The target is a nucleotidyltransferase family protein from Propionibacteriaceae.

Target sequence: MEELADQIRAAVVRRYGTGCVHVFGSVARGDDGPDSDVDLLVESTERASLFDQVGLEQDLAELLGRRVDVVSLRATGRVADRARATAVPLCGDAPSTQGRHG

Starting minibinder sequence: SDKELKELKEKLERLAEELFKLLEEVQGDKFMEEKLKRAVEMVKEMIKEYKNSPPGSEEAEELKREITTYIKALERLLEKLRRRANQ

Predicted starting complex, target first:
Amino acid sequence: MEELADQIRAAVVRRYGTGCVHVFGSVARGDDGPDSDVDLLVESTERASLFDQVGLEQDLAELLGRRVDVVSLRATGRVADRARATAVPLCGDAPSTQGRHG
Amino acid sequence: SDKELKELKEKLERLAEELFKLLEEVQGDKFMEEKLKRAVEMVKEMIKEYKNSPPGSEEAEELKREITTYIKALERLLEKLRRRANQ
């Protein structure tokens, strides 16, 4: 579990330069099945392109063998609001740096 | 060919229209709307560059591959947004 989480963070760092990752949705609730998406809330930079996000989803889907849905911490609207309200840290994450915006 | 260019441009336009609709109307995601606008502008410039490249050149073929890759990425985004809309 922690080794996979570290691999997820590494993939995010390669695309975005920061490893702040949370999970939401069925995985966060613990009620996911083998065909459920993995929903991730990720800190991205303003400079990250839409193609960086799609590429990250593809990289992670290959790593995990499941569809991955990435939502940016910078995103707005209904989906992003729900993600921020329900997300939990990726397993083994450091608590003091998680999504804190000053 | 001119037929390929027309098809690429039409496909981009249809994808963009559906993507903007879903982002604005269903999700209200203004951050992603701005990212999409920049992405569509970039692909449009690549199609223009492809049109101006010598037919059959290595440069033209590489541009076509890149354009196709980005259009496929937009299709993947559309599939994702449609799944969200159905939840």

Every structure and binding effect described here was predicted by computation rather than measured.

## Step 1: F31->L, L74->M and R83->H

Predicted binding to the target under F31->L, L74->M and R83->H was severely impaired. In the starting binder, F31 on helix 2 lay against the target's S72, R74 and A75. On helix 3, L74 met target F51, and R83 formed a salt bridge with target D37. The variant could not be placed reliably on the target, so its contacts were unknown and no single swap could be blamed. The starting sequence remained the working design.

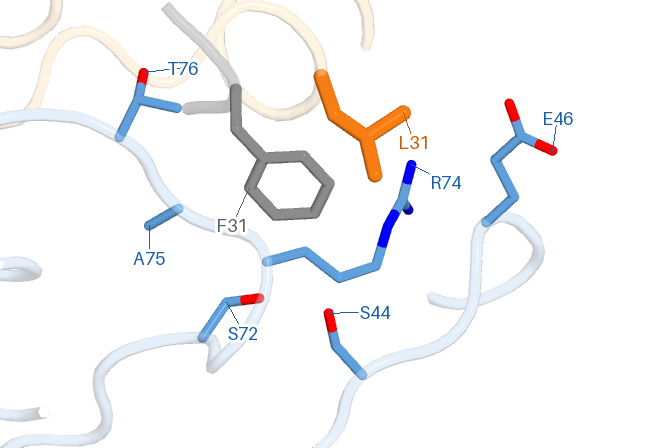
F31->L near target S72, R74 and A75, with the old side chain gray, the new one orange and target residues blue. Only one of the repeated predictions is pictured each time, with dashes for its possible hydrogen bonds; the description keeps to bonds found in a majority of the models.

## Step 2: K30->A and K35->M

Grafting K30->A and K35->M onto helix 2 of the working design loosened its modelled grip. A30 kept the hydrogen bond to target T76, which came from the binder's backbone. M35 rested against target S49 and L50 but lacked the amine that had bonded to the backbone of target E46 and A48. The binder's R83 also lost its bridge to target D37. These polar losses may have outweighed the new packing, and both swaps were dropped.

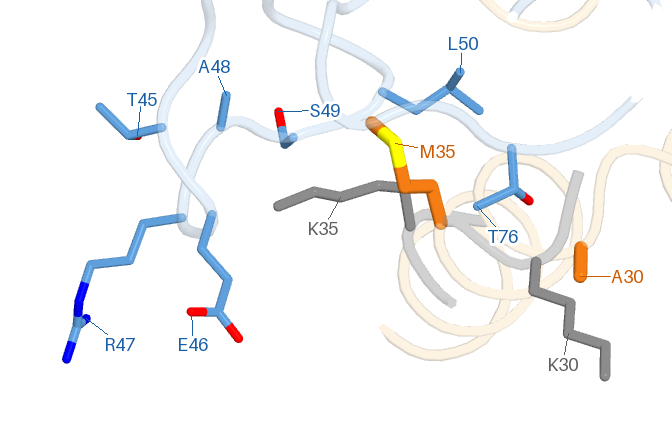
K35->M and K30->A, with target E46, A48, S49, L50 and T76.

## Step 3: E18->K and R84->M

With E18->K and R84->M, the complex was expected to form much less readily. Position 18, on helix 1, had no lasting target contact in either form. On helix 3, M84 still touched target V79 but, being uncharged, lost the salt bridge to target D69. The binder's R83 picked up D69, while its K30 lost the bond to target T76. The missing charge at 84 was a plausible cause, though not tested alone. Neither swap was kept.

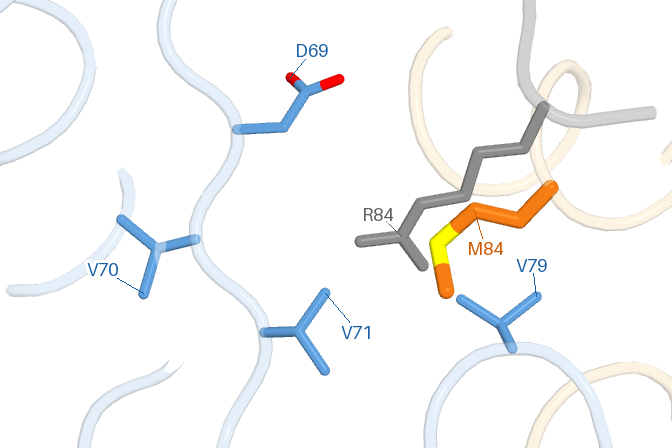
R84->M beside target D69, V70, V71 and V79.

## Step 4: F31->T, A39->M and R84->I

The computed binding outcome for F31->T, A39->M and R84->I, compared with the working design, was a large loss. The swaps removed the ring at 31, enlarged a small helix 2 residue facing target L50 and F51, and took away a charge paired with target D69. Any of these could have hurt, but no dependable arrangement of the complex emerged to show which. All were discarded.

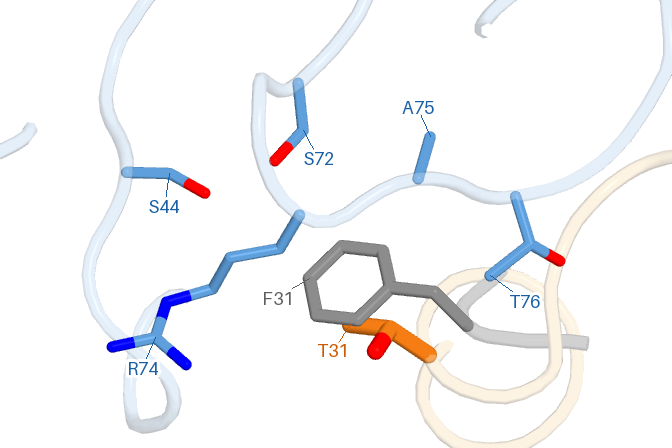
F31->T, with the variant overlaid on the earlier pose, near target S72, R74 and A75.

## Step 5: Q27->E, F31->L and K35->Y

The variant with Q27->E, F31->L and K35->Y was predicted to bind far worse. At the end of helix 1, E27 stayed against target V79 but lost the backbone hydrogen bond with target R78. L31 only grazed target R74 and T76, and Y35 found no steady partner to replace the lysine's hydrogen bonds. Leucine may have been a poor substitute for a broad, flat ring, though the other swaps clouded that inference. The working design stood.

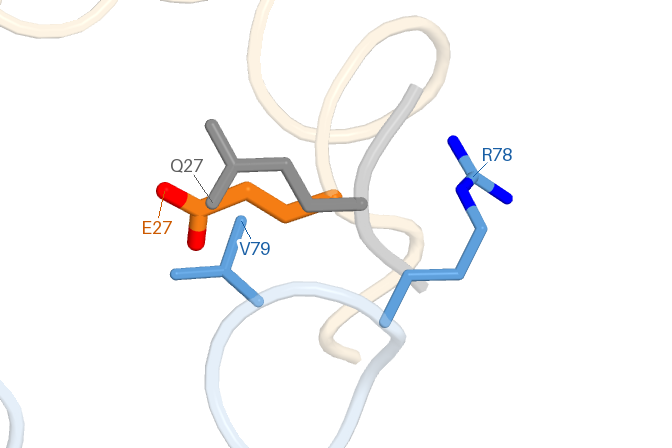
Q27->E next to target R78 and V79.

## Step 6: D29->A, R38->G and R83->K

Together, D29->A, R38->G and R83->K amounted to a steep downgrade in predicted binding. D29, in the binder's loop between helices 1 and 2, had hydrogen-bonded to the backbone of target T76, which alanine's side chain cannot do. R38 had no stable target contact, but glycine could have weakened helix 2. Lysine kept the charge at 83 with a shorter reach. The variant's placement was too uncertain to test these ideas, and it was set aside.

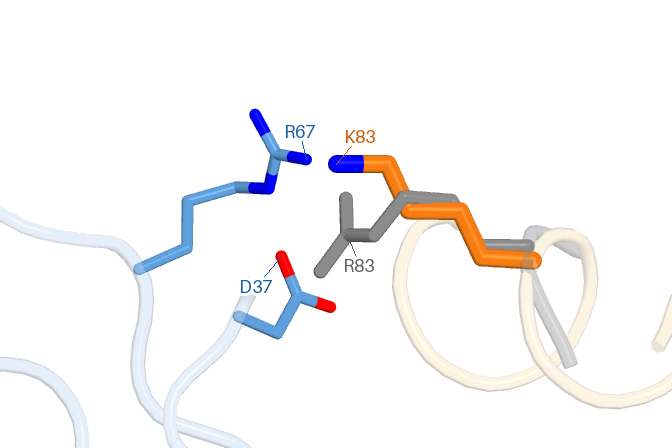
R83->K, with the variant superimposed on the earlier pose, near target D37 and R67.

## Step 7: G28->Y and L74->M

Modelled binding under G28->Y and L74->M was greatly impaired. The backbone of the binder's G28 had hydrogen-bonded to target T76 and G77, whereas Y28 merely brushed target Q53. Binder residues 29 to 31 lost contacts too, and M74 hardly reached target F51. Glycine allows tight turns and close approaches, so a bulky replacement probably disturbed the loop's fit. Neither swap went forward.

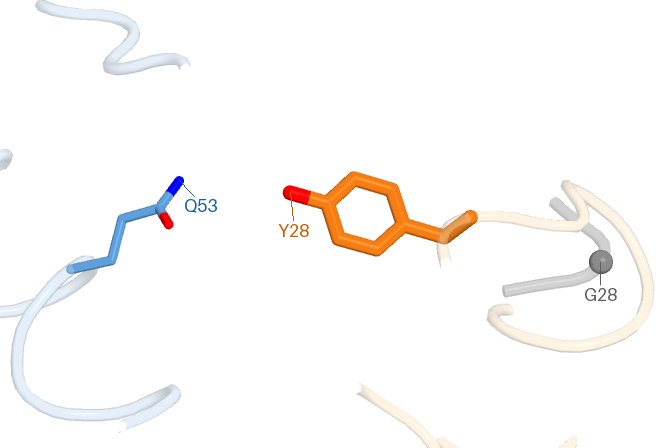
G28->Y near target Q53, with the old binder overlaid on the new pose.

## Step 8: F31->Y, K35->L and M42->E

Adding F31->Y, K35->L and M42->E to helix 2 improved the working design's predicted grip. Y31 preserved the ring's contacts with target S72, R74 and A75 and added a hydrogen bond to target S44, as tyrosine's hydroxyl allows. L35 exchanged the lysine's hydrogen bonds for nonpolar contact with target L50, while E42 touched target F51 more lightly than methionine had. The new bond and the leucine packing were both plausible contributors, but neither was isolated. This variant became the working design.

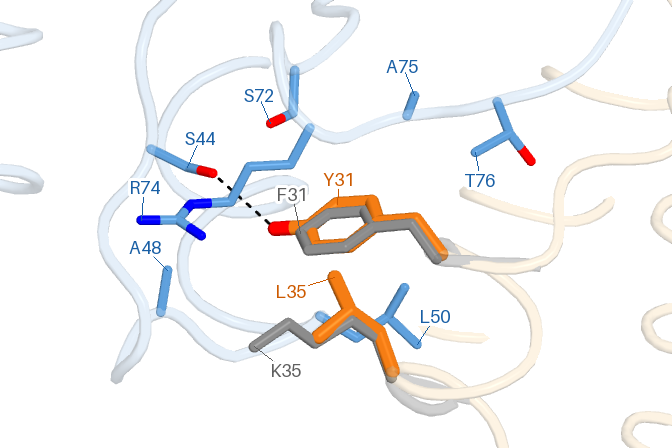
F31->Y and K35->L among target S44, L50, S72, R74 and A75.

## Step 9: L36->M and E42->R

After L36->M and E42->R, both on helix 2, the complex was expected to form less readily. M36 pressed more fully against target L50 than leucine had, but R42 made no consistent contact. Elsewhere, the binder's M32 left target Q53 and its A73 left target F51. A closer fit at one spot seemed to come with a poorer fit nearby, and the swaps were dropped.

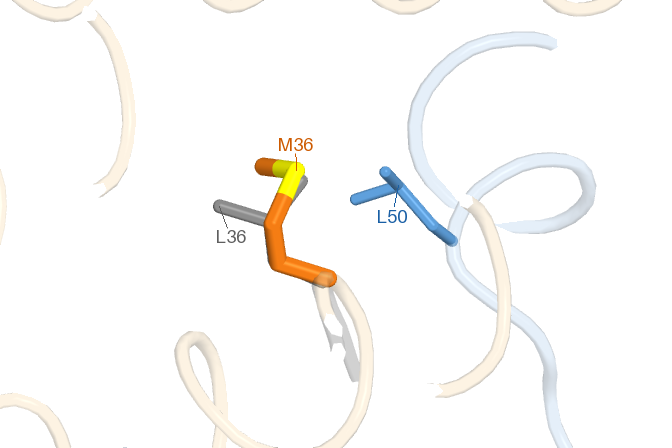
L36->M beside target L50.

## Step 10: D29->Y and L36->Q

Against the working design, the predicted binding outcome for D29->Y and L36->Q was a heavy loss. Tyrosine replaced the small loop aspartate that had bonded to the backbone of target T76, and glutamine put a polar group where leucine had lightly met target L50. Either might have been a mismatch, but the model gave no trustworthy bound position to inspect. The working design was unchanged.

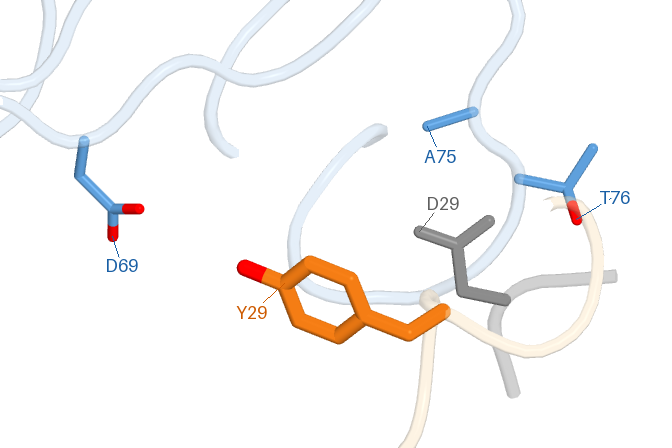
D29->Y with target D69, A75 and T76.

## Step 11: V26->F and R83->P

The variant carrying V26->F and R83->P was computed to bind much worse. Position 26, on helix 1, lost its backbone bond to target R78, and position 83 lost contact with target R67. The binder's Q27 also let go of target R78 and V79, and its R84 no longer bridged to target D69. Proline lacks the backbone NH that a helix relies on, so it may have distorted the end of helix 3. Both swaps were rejected.

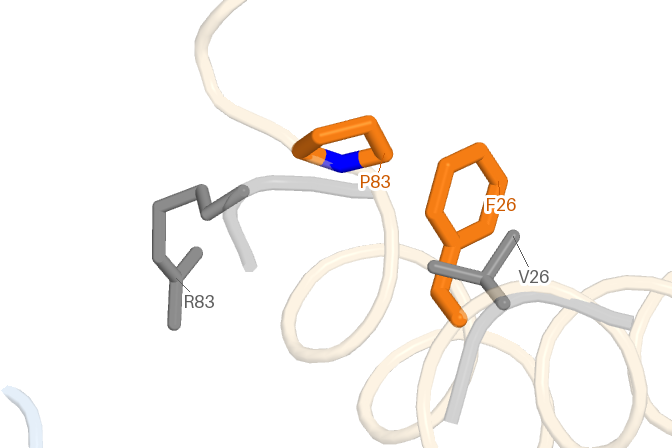
R83->P and V26->F, with the old binder overlaid on the new pose and no target residue near enough to draw.

## Step 12: L36->M and R83->H

The pair L36->M and R83->H was a downgrade to modelled binding. M36 again settled against target L50. In the working design, R83 lay against the like-charged target R67, whereas H83 only skimmed target R67 and D37. The binder's Q27 lost contact with target V79. Fuller packing and less repulsion might have been expected to help, so the contacts did not explain this result well. Neither swap was retained.

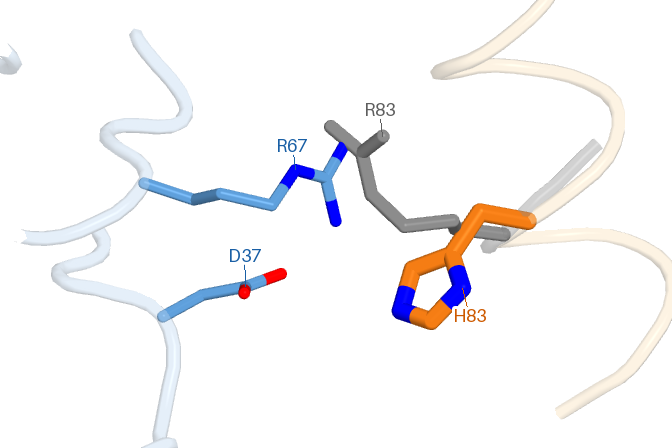
R83->H near target D37 and R67.

## Step 13: D29->Y and K30->T

Predicted binding under D29->Y and K30->T was sharply impaired. Y29 left target A75 and T76, instead hydrogen-bonding to target D69 and touching V79. T30 lacked the earlier backbone bond to target T76, and the binder's V26 and Q27 lost theirs to target R78. The loop had apparently been displaced, and its new contacts did not compensate. The working design stayed as it was.

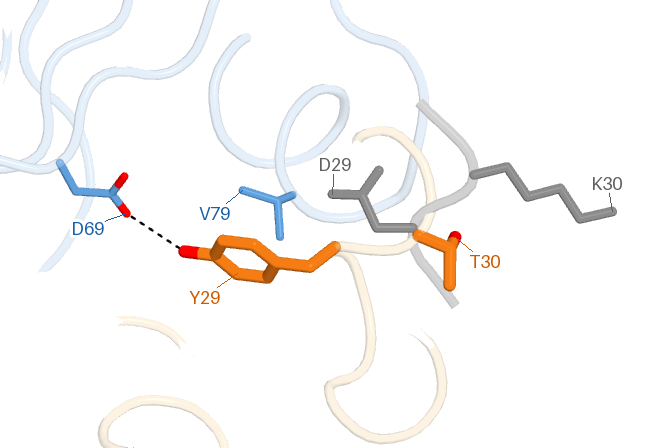
D29->Y and K30->T near target D69 and V79, with the old binder superimposed on the new pose.

## Step 14: M32->I and E42->R

Grafting M32->I and E42->R onto the working design greatly loosened its computed grip. On helix 2, M32 had leaned on target Q53, which the shorter, branched isoleucine scarcely reached. R42 did meet target F51, and the binder's D29 gained a hydrogen bond to target T76. However, its Q27 and G28 lost their backbone bonds to target R78 and T76, again suggesting a poorly seated loop. Both swaps were discarded.

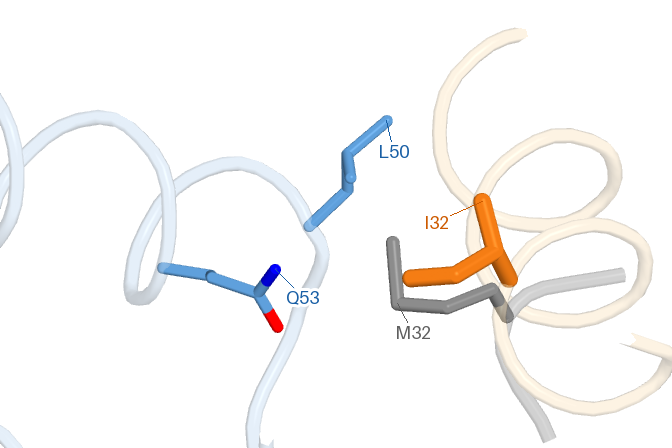
M32->I alongside target L50 and Q53.

## Step 15: G28->A, L74->F and R83->N

With G28->A, L74->F and R83->N, the complex was predicted to form far less readily. Alanine could have restricted the loop where it bonded to target T76, phenylalanine could have crowded target F51, and asparagine shortened the side chain that had reached target R67. With no credible bound structure, these remained conjectures. The variant was not carried forward.

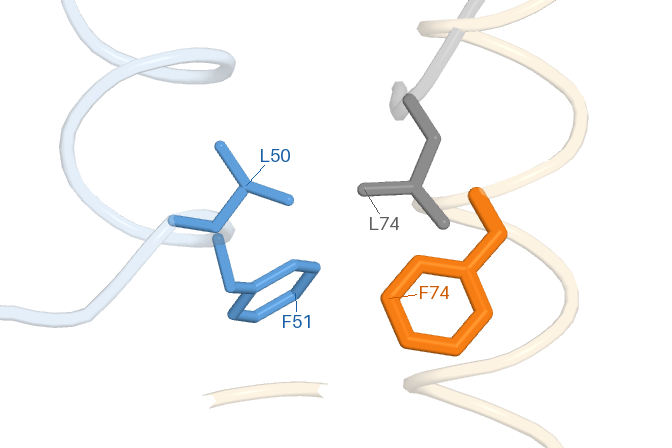
L74->F near target L50 and F51.

## Step 16: Y70->K and L74->H

The predicted binding outcome for Y70->K and L74->H, relative to the working design, was a gain. Both helix 3 positions still contacted target F51, plausibly through lysine's hydrocarbon stem and histidine's ring. The binder's L35 added contact with target S49, while its V26 lost the bond to target R78 and its Q27 parted from target V79. These shifts did not clearly explain the gain, and neither swap was tried alone. Both were kept.

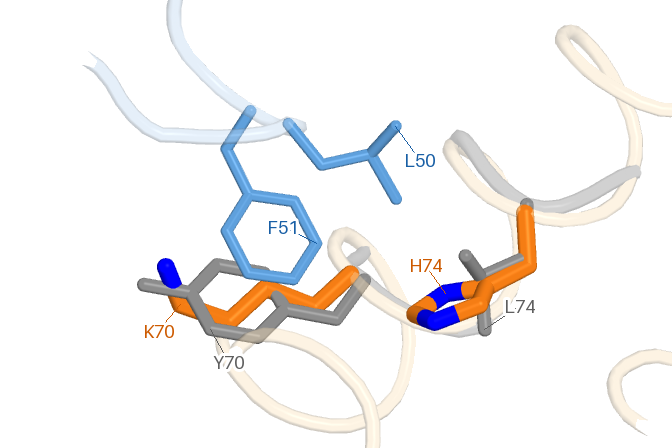
L74->H and Y70->K with target L50 and F51.

## The final design and what the target favors

The best design combined F31->Y, K35->L, M42->E, Y70->K and L74->H. It was predicted to bind far better than the start, with a confidently modelled interface.

Final sequence: SDKELKELKEKLERLAEELFKLLEEVQGDKYMEELLKRAVEEVKEMIKEYKNSPPGSEEAEELKREITTKIKAHERLLEKLRRRANQ

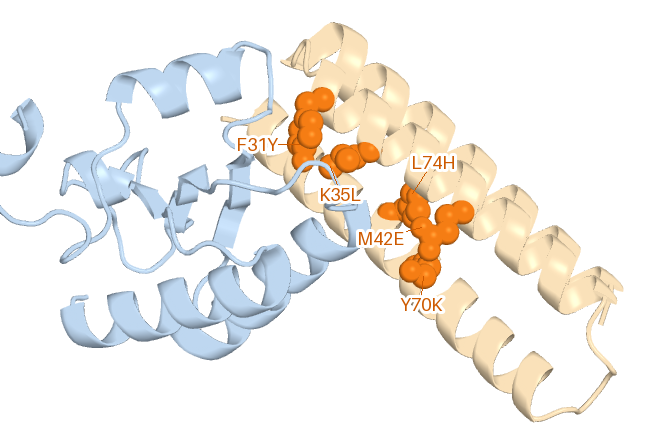
The final complex, with the target pale blue, the binder pale orange and side chains that differ from the start as orange spheres.

The predictions favored a binder whose residues 27 to 30 hydrogen-bonded along the target's T76 to R78 loop, largely through backbone, with glycine at 28 and aspartate at 29. They favored an aromatic ring at 31 against target S72, R74 and A75, with tyrosine also reaching S44, and methionine at 32 against target Q53.

Around target L50, F51 and V54, the preferred binder offered nonpolar L35, L36, A39, A73 and L77, while polar side chains were accommodated at 42, 70 and 74. Its positively charged K80 and R84 paired with target D69, and K80 also with target E57.

The predictions disfavored variants that enlarged binder residues 28 or 29, removed the ring at 31 or the charge at 84, or replaced L36 or R83. Because every swap came with others, these preferences were inferred from combinations.